# Substitutions in a minibinder against a MaoC family dehydratase

The target was a MaoC family dehydratase from Xanthobacteraceae. Its binding site consisted of several strands and their adjoining loops, and the binder was a helical miniprotein of 92 residues.

Target sequence: MTQGRNREAHLPDIYWEDLVEGDVKTSAPTIVTREEILEFAREYDPQPMHLDDAAGKASMLGGLAASGWHTCAIMMRLLFDSFLCRAAGLGSPGIEATRWREPVFPNDEVHLRRTVTDSRTSKSRPDMGLVTFKLELVKAKGGVACEQTCVVLFARRNPGARLA

Starting binder sequence: SKSPAEVLADVLDEVIDDIEEKIENGEEVTEEDLREYAEKFVAALEVAKDNPKEMKTLKSDLKIEIRLMEVGVGLPDESAQTLIDLVEEMLQ

In silico complex, binder last:
């Protein structure tokens, strides 16, 4: 029995070497409920089209819909549950682009599609690699609600030597 | 022939080695040194100038690499920022 302190998660299963350009993976789906939409909006984005059916109908969204920021939070949770929880992730310098393409309405079913568009090692830190992702929140009814492009850093399973 | 990414990688190796040697010898990485490094990086990036998407990707990656040089070889953060600024200035 190990004497644990507050340790981070398990040793990762996925390292930089496992993330190959062209790879496409999808998450399990989730349902975006009305209650979740209202809860997020009340806390973080209380614009009327995210809280009220009549306001949503009158808006360009065409109905009560999830905040765009809520769709980003859903993407992050699906990314974690399907992937990052088992990956040697070392963070990201940021999101290069976010595009909100289509609304997410109450009870829409969505999943994350993750595409590796580029993968390379770091010269400055040979124990790391860089991976560029295209992340898409895909609706079961068709269409992409939100798209993000980002670079994420990962540890290498077999680091290159910088210092000899 | 080398791809633009390979050219940039070669220049990164050269610049990193030079910085590492200076730091190990107790030498300062001067503004003149940083300008010379920036010129080399810009020349490497210019190999991709006819492909704007590739140029943007390589420029982004170069900034990440320069930021990682502090932990990797001890380049001070101020010098890393100066180097990034010089590259951007020279690219217009």
């Amino acid at each position: 029995m190990t004497q644990g302190r507050n340790r981070e998660a398990h040793l990762p299963d996925i390292y930089w070497e496992d993330l190959v350009e062209g790879d496409v993976k999808t998450s399990a789906p989730t349902i975006v409920t009305r209650e979740e939409i209202l809860e997020f909006a009340r806390e973080y984005d209380p614009q009327p089209m995210h809280l009220d059916d009549a306001a949503g109908k009158a808006s360009m969204l065409g109905g009560l819909a999830a905040s765009g920021w809520h769709t980003c939070a859903i993407m992050m949770r699906l990314l974690f549950d399907s992937f990052l929880c088992r990956a040697a992730g070392l963070g990201s310098p940021g999101i290069e682009a976010t595009r909100w393409r289509e609304p997410v309405f109450p009870n829409d079913e969505v999943h994350l599609r993750r595409t590796v568009t580029d993968s390379r090692t770091s010269k400055s830190r040979p124990d790391m690699g860089l991976v560029t992702f295209k992340l898409e929140l895909v609706k079961a009814k068709g269409g992409v609600a939100c798209e993000q492009t980002c670079v994420v850093l990962f540890a290498r399973r077999n680091p290159g030597a910088r210092l000899a | 022939s080398k791809s633009p990414a390979e050219v940039l990688a070669d220049v990164l190796d050269e610049v990193i080695d030079d910085i590492e040697e200076k730091i190990e010898n107790g030498e300062e990485v001067t503004e003149e040194d940083l300008r010379e490094y920036a010129e080399k990086f810009v020349a490497a990036l210019e190999v991709a100038k006819d492909n704007p998407k590739e140029m943007k990707t390589l420029k982004s990656d170069l900034k990440i690499e320069i930021r990682l040089m502090e932990v990797g070889v001890g380049l001070p953060d101020e010098s890393a920022q100066t180097l990034i600024d010089l590259v951007e200035e020279m690219l217009q």

On the target, Pro93, Met128, Leu130, Val151 and Leu153 offered nonpolar surface, while Glu96, Asp118 and Arg120 placed charges along the strands. After Thr121 came a polar, positively charged loop made of Ser122, Lys123, Ser124 and Arg125. The binder met this site with its first and third helices.

The structures and outcomes described here were computed with a structural model and, though plausible, have not been verified by experiment. Each design was made from, and compared with, the working design, meaning the best one up to that point.

## Design 1: Leu12Pro + Glu65His

Leu12, in the binder's first helix, rested against the target's Lys123. Glu65, in the third helix, lay against the same target loop, hydrogen bonding to Ser122, Ser124 and the backbone of Lys123 and Ser124.

Computed binding went down sharply, and the starting sequence remained the working design. The variant had no reliably predicted position on the target. Proline may have disrupted the helix, and histidine may have failed to reproduce glutamate's hydrogen bonds, but these effects were not separated.

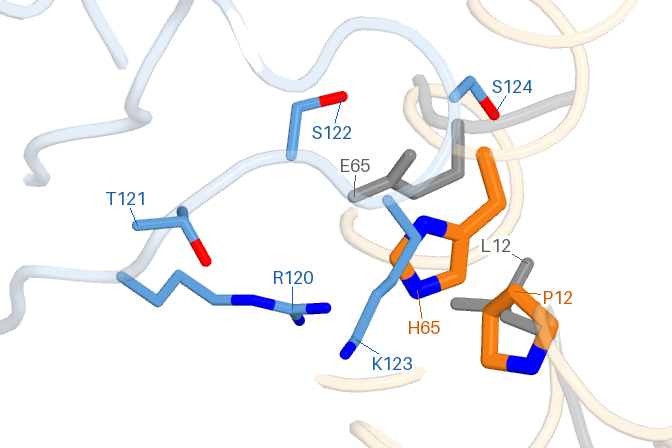
Leu12Pro + Glu65His overlaid on the earlier pose near target residues Arg120 to Ser124, with old side chains gray, new ones orange and target residues blue. In every panel, a dashed line is a polar contact in that particular model; only those that persist from model to model count as bonds in the text.

## Design 2: Ala5Arg

Ala5, early in the binder's first helix, had no lasting contact with the target. Replacing it with arginine was computed to be favorable, and this became the working design.

The longer side chain formed a salt bridge with the target's Asp118. It also approached the target's Arg120, a like charge, but the attraction apparently outweighed that repulsion.

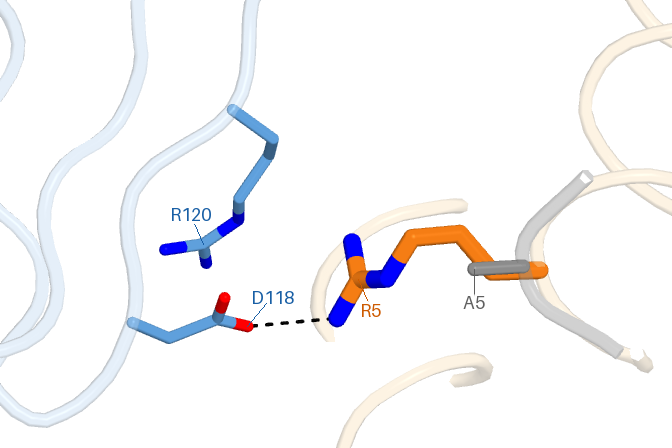
Ala5Arg beside the target's Asp118 and Arg120.

## Design 3: Glu65Gln

The binder's Glu65, hydrogen bonded to the target loop from Ser122 to Ser124, was exchanged for its neutral amide counterpart. The substitution was predicted to diminish binding greatly and was not kept.

No dependable bound structure emerged. Glutamine has nearly the same shape as glutamate, so size was an unlikely cause. A carboxylate accepts hydrogen bonds through both oxygens and complements a positive loop, and glutamine probably gave up too much of both properties.

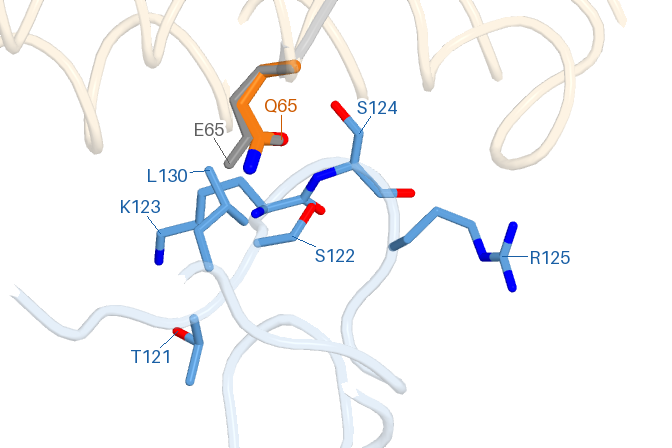
Glu65Gln overlaid on the earlier pose, with target residues Thr121 to Arg125 and Leu130.

## Design 4: Ala9Tyr + Glu65Gln

Ala9, in the binder's first helix, only grazed the target's Lys123, whereas Glu65 was hydrogen bonded to that loop. Together the substitutions were computed to be strongly unfavorable, and both were dropped.

The binder could not be placed with confidence. Because Glu65Gln had caused a large loss alone, little could be learned about tyrosine except that it offered no rescue.

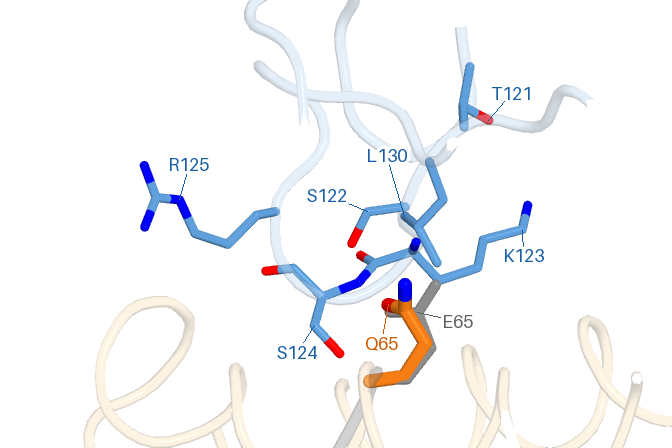
Glu65Gln from this pair, overlaid on the earlier pose near target residues Thr121 to Arg125 and Leu130.

## Design 5: Arg5Lys + Lys56Val + Leu68Pro

The binder's Arg5 and Lys56 formed salt bridges with the target's Asp118 and Glu96, respectively. Leu68, in the third helix like Lys56, lay against the target's Arg125 and Met128.

Computed binding fell steeply, leaving the working design unchanged. The bound arrangement was too uncertain to reveal new contacts. Proline was a plausible culprit, since it lacks the backbone NH that helices use for hydrogen bonding, although valine also removed a charge that had paired with the target.

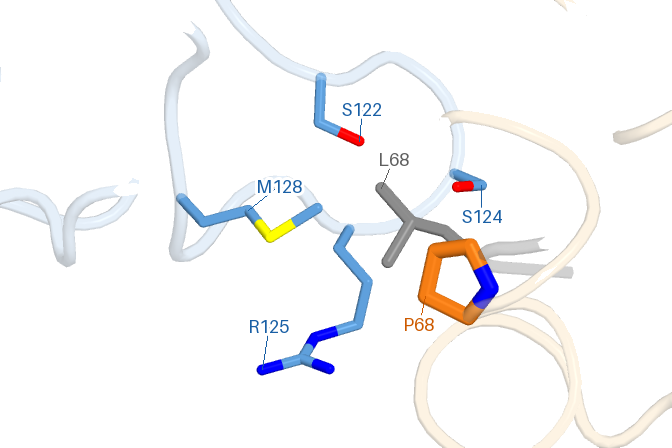
Leu68Pro with the target's Ser122, Ser124, Arg125 and Met128.

## Design 6: Arg5Pro + Leu68Phe

These substitutions replaced the binder's Arg5, paired with the target's Asp118, and Leu68, which touched the target's Arg125 and Met128. They were predicted to diminish binding severely, and neither was retained.

No trustworthy complex was obtained. Proline could not supply the salt bridge, and a rigid phenyl ring may have fitted poorly where leucine had sat. Either could have contributed.

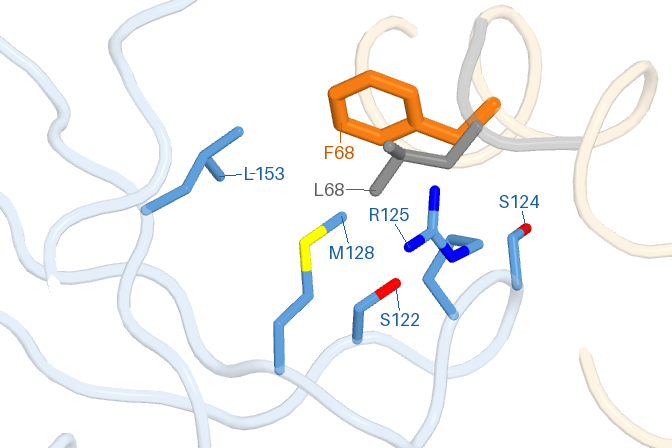
Leu68Phe among the target's Ser122, Ser124, Arg125, Met128 and Leu153.

## Design 7: Ala9Glu + Asp13Tyr + Ile64Arg

In the binder's first helix, Ala9 brushed the target's Lys123 and Asp13 formed a salt bridge with it. In the third, Ile64 sat on the target's Pro93, Leu130 and Val151.

The combination was computed to be highly unfavorable and was discarded. With no reliable pose, the explanation rested on chemistry: arginine would have brought a charge onto a nonpolar patch, where shedding water is costly, while tyrosine removed a negative partner for the target's Lys123.

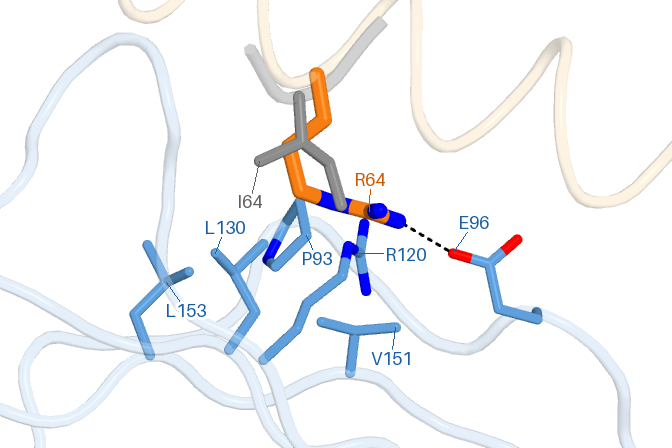
Ile64Arg with target residues including Pro93, Leu130, Val151 and Leu153.

## Design 8: Lys22Ile + Val71Thr

The binder's Lys22, in the first helix, made no persistent target contact, while Val71, in the third, leaned on the target's Arg125. Computed binding went up substantially, and both substitutions entered the working design.

Thr71 preserved the packing against Arg125 and added a hydrogen bond to it. Threonine resembles valine in shape but carries a hydroxyl, which likely suited arginine's polar end. Ile22 still did not engage the target, though an indirect contribution could not be excluded.

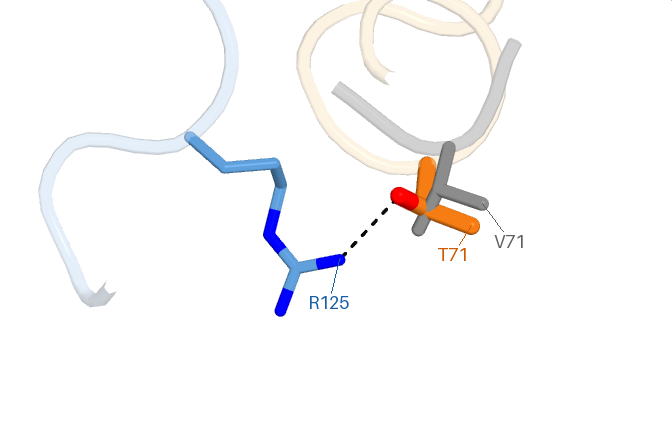
Val71Thr next to the target's Arg125.

## Design 9: Arg5Glu + Thr71Glu

Glutamate replaced both the binder's Arg5, which paired with the target's Asp118, and Thr71, which hydrogen bonded to the target's Arg125. A large drop in computed binding followed, so the working design stood.

Glu71 formed a salt bridge with Arg125, and the binder's Lys56 gained one with the target's Glu96. However, the threonine hydrogen bond was gone, and Glu5 lost the link to Asp118 while scarcely reaching the target's Arg120. The new ion pairs apparently did not repay these losses.

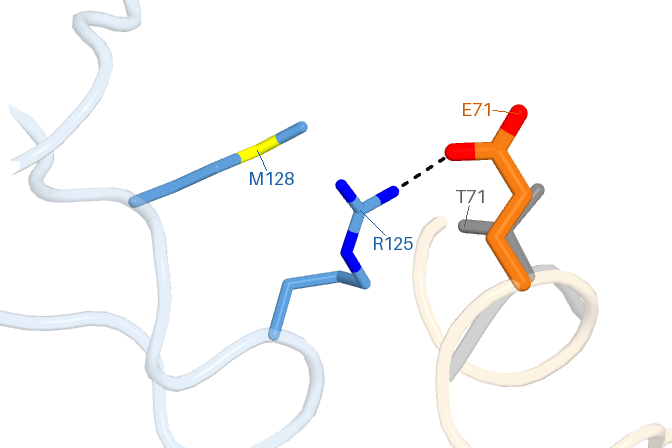
Thr71Glu with the target's Arg125 and Met128.

## Design 10: Ile64Met

The binder's Ile64 covered the nonpolar patch formed by the target's Pro93, Leu130 and Val151. Methionine here was predicted to diminish binding markedly, and isoleucine stayed.

Met64 touched the same residues, so the contacts did not explain the loss. Compact, branched isoleucine may have fitted more snugly, or flexible methionine may have paid more to be held still.

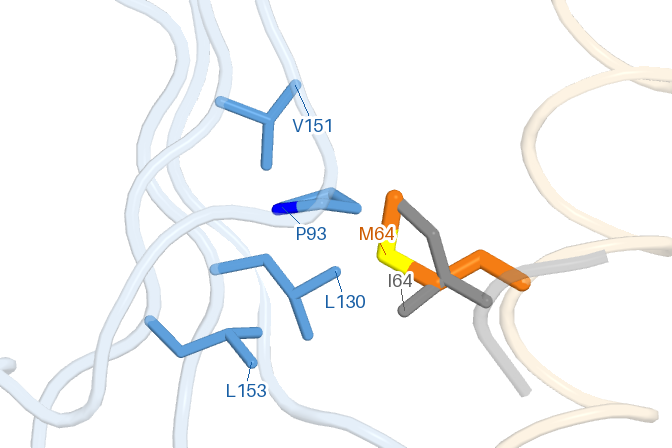
Ile64Met against the target's Pro93, Leu130, Val151 and Leu153.

## Design 11: Leu12Phe + Glu65Asp + Leu68Val

The binder's Leu12 contacted the target's Lys123, Glu65 bonded to the loop around that lysine, and Leu68 met the target's Arg125 and Met128. The set was computed to be very unfavorable and was not adopted.

Phe12 and Val68 kept their predecessors' partners. Asp65 retained the backbone hydrogen bonds and the bond to the target's Ser122, but lost the one to the Ser124 side chain. The binder's Asp13 and Thr71 also stopped packing against the loop. Shorter side chains at positions 65 and 68 may have loosened the fit, though no substitution was isolated.

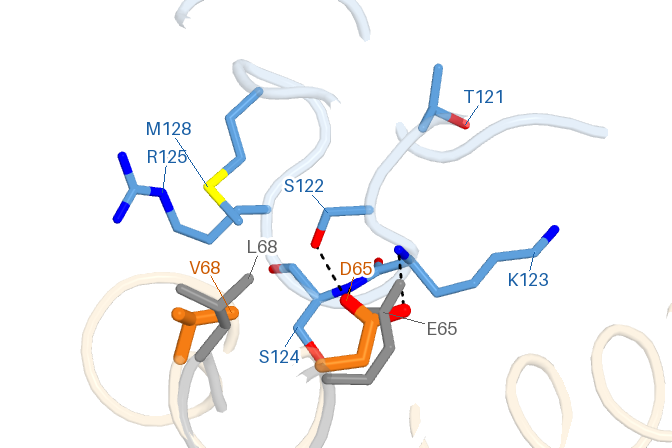
Glu65Asp and Leu68Val with target residues Thr121 to Arg125 and Met128.

## Design 12: Ala9Asp + Ile23Val + Gly74Leu

The binder's Ala9 lightly touched the target's Lys123. Neither Ile23, in its first helix, nor Gly74, in the loop after its third, contacted the target consistently. Computed binding went far down, and the substitutions were set aside.

Asp9 settled against Lys123, while Val23 and Leu74 found no target partner. The binder's Ser60 gained a hydrogen bond to the target's Glu96, and Leu68 reached the target's Leu153, but Thr71 lost its packing on the target's Arg125. These mixed shifts did not clearly explain the result.

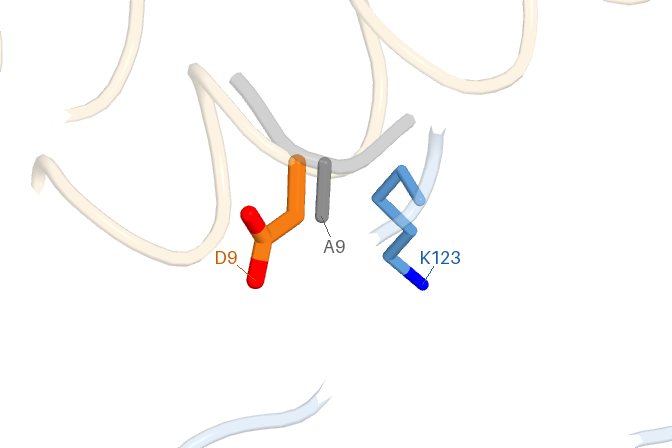
Ala9Asp from this combination beside the target's Lys123.

## Design 13: Ala9Asp

Here the binder's Ala9, in glancing contact with the target's Lys123, was changed alone. Computed binding was essentially unchanged, and the working design kept alanine.

Asp9 again lay against Lys123 without forming a salt bridge. The loss in the preceding design therefore probably involved Ile23Val, Gly74Leu or both, perhaps through altered packing or loop shape within the binder.

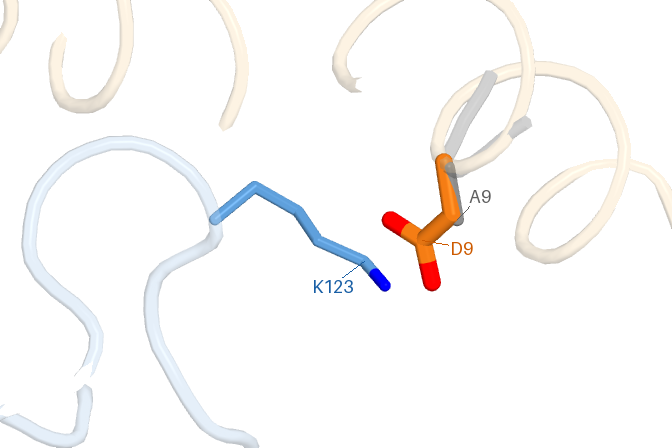
Ala9Asp alone beside the target's Lys123.

## Design 14: Asp61Glu + Glu65Asn

In the binder's third helix, Asp61 formed a salt bridge with the target's Arg120, one turn from where Glu65 held the target loop. The pair was predicted to diminish binding drastically and went no further.

The complex could not be modelled with confidence. Asparagine is both shorter than glutamate and uncharged, making it a likely cause, while the effect of lengthening residue 61 remained unknown.

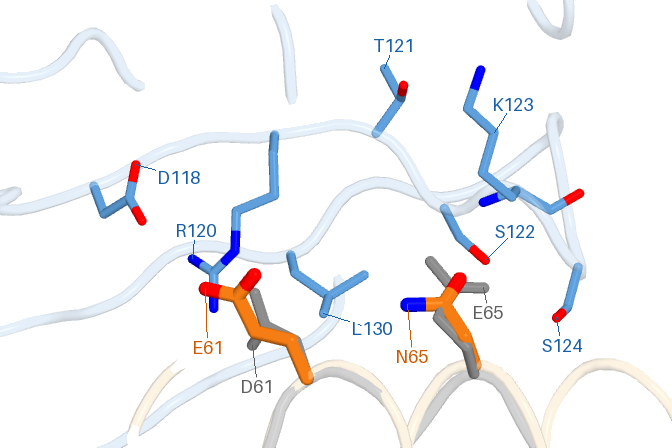
Asp61Glu + Glu65Asn overlaid on the earlier pose, with target residues including Asp118, Arg120, Ser122 and Ser124.

## Design 15: Lys53Glu + Thr57Lys + Asp77Ala

Lys53 and Thr57 sat in the binder's third helix and Asp77 in its fourth, all without stable target contacts. The substitutions were predicted to boost binding, and all were carried into the working design.

The new residues made no steady contacts either, so the interface offered no direct explanation. Glu53 and Lys57, about a turn apart, might have stabilized their helix by pairing, and alanine generally favors helices, but none could be credited individually.

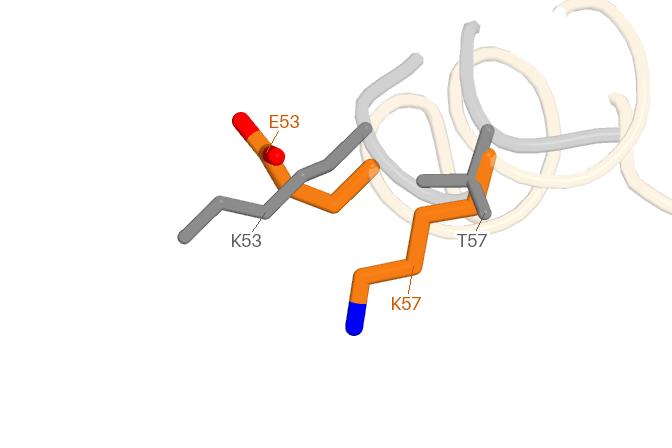
Lys53Glu and Thr57Lys, with no target residue near enough to be drawn.

## Design 16: Arg5Ala + Glu65Ser + Thr71Tyr

The binder's Arg5 paired with the target's Asp118, while Glu65 and Thr71 hydrogen bonded to the target loop from Ser122 to Arg125. Computed binding dropped heavily, and the working design was retained.

No convincing bound position was found. Alanine reversed an earlier favorable substitution, and serine lacked glutamate's reach and charge, so several losses probably coincided.

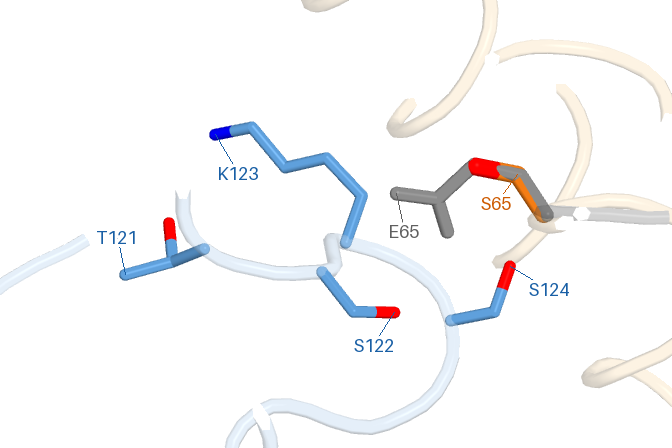
Glu65Ser overlaid on the earlier pose near target residues Thr121 to Ser124.

## Design 17: Thr71Tyr

The binder's Thr71 both touched and hydrogen bonded to the target's Arg125. Tyrosine alone at this position was computed to be unfavorable, and threonine was kept.

Tyr71 still rested on Arg125, but the hydrogen bond disappeared. Its hydroxyl, much farther from the backbone, was probably misplaced for that interaction.

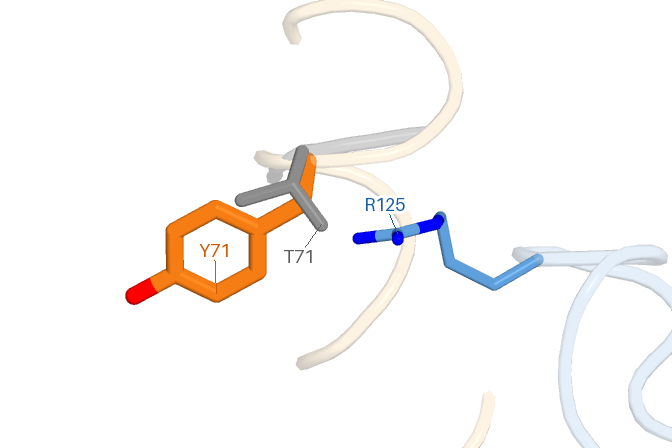
Thr71Tyr next to the target's Arg125.

## Design 18: Glu65Lys

This substitution reversed the charge of the binder's Glu65, the hydrogen bonding partner of target residues Ser122 to Ser124. It was predicted to diminish binding greatly and was not carried forward.

The variant's placement was unresolved. Lysine's ammonium group cannot accept hydrogen bonds, and it was probably also repelled by the target's Lys123 and Arg125.

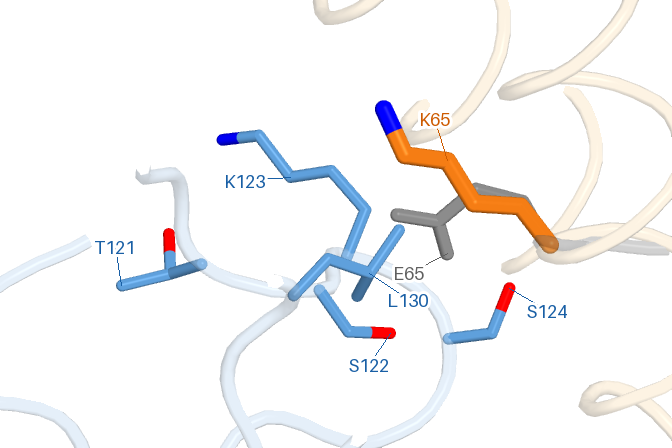
Glu65Lys overlaid on the earlier pose, with target residues Thr121 to Ser124 and Leu130.

## The final design

The best overall was design 15, which differed from the start by Ala5Arg + Lys22Ile + Lys53Glu + Thr57Lys + Val71Thr + Asp77Ala. Its computed binding was far better than that of the starting binder, and its interface was predicted with confidence.

Final binder sequence: SKSPREVLADVLDEVIDDIEEIIENGEEVTEEDLREYAEKFVAALEVAKDNPEEMKKLKSDLKIEIRLMETGVGLPAESAQTLIDLVEEMLQ

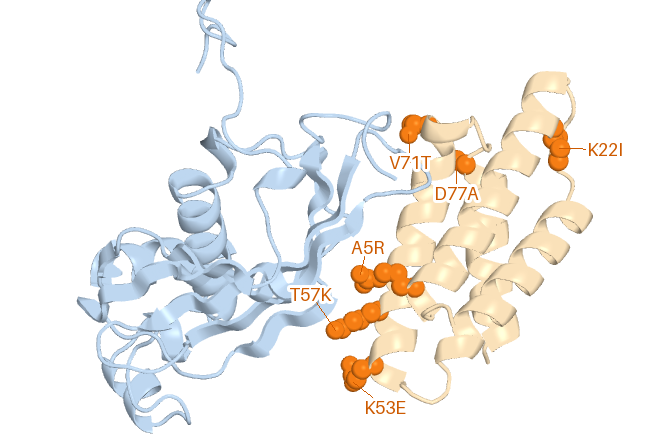
The whole final complex, with the target pale blue, the binder pale orange and side chains that differ from the start shown as orange spheres.

## What this target wants from a binder

The predictions favored glutamate at binder position 65, with the charge and reach to engage the target loop from Ser122 to Ser124. Every design that replaced it fared far worse, although only glutamine and lysine were tested alone. At position 64 they favored isoleucine on the target's Pro93, Leu130 and Val151, where even methionine was a poor replacement.

Around this center, the preferred binder had arginine at position 5 for the target's Asp118, and the small, hydroxyl-bearing threonine at 71 for the target's Arg125. It retained Asp13 and Asp61 opposite the target's Lys123 and Arg120, and the nonpolar Leu12, Ile16 and Leu68 against the loop, though none of these retained residues was varied alone.

The predictions argued against neutralizing or reversing the charge at position 65 and against tyrosine at 71. Less directly, combined substitutions cautioned against proline in the contacting helices and charge on the nonpolar patch. Positions outside the interface appeared to matter in both directions, and added contacts did not by themselves ensure better computed binding.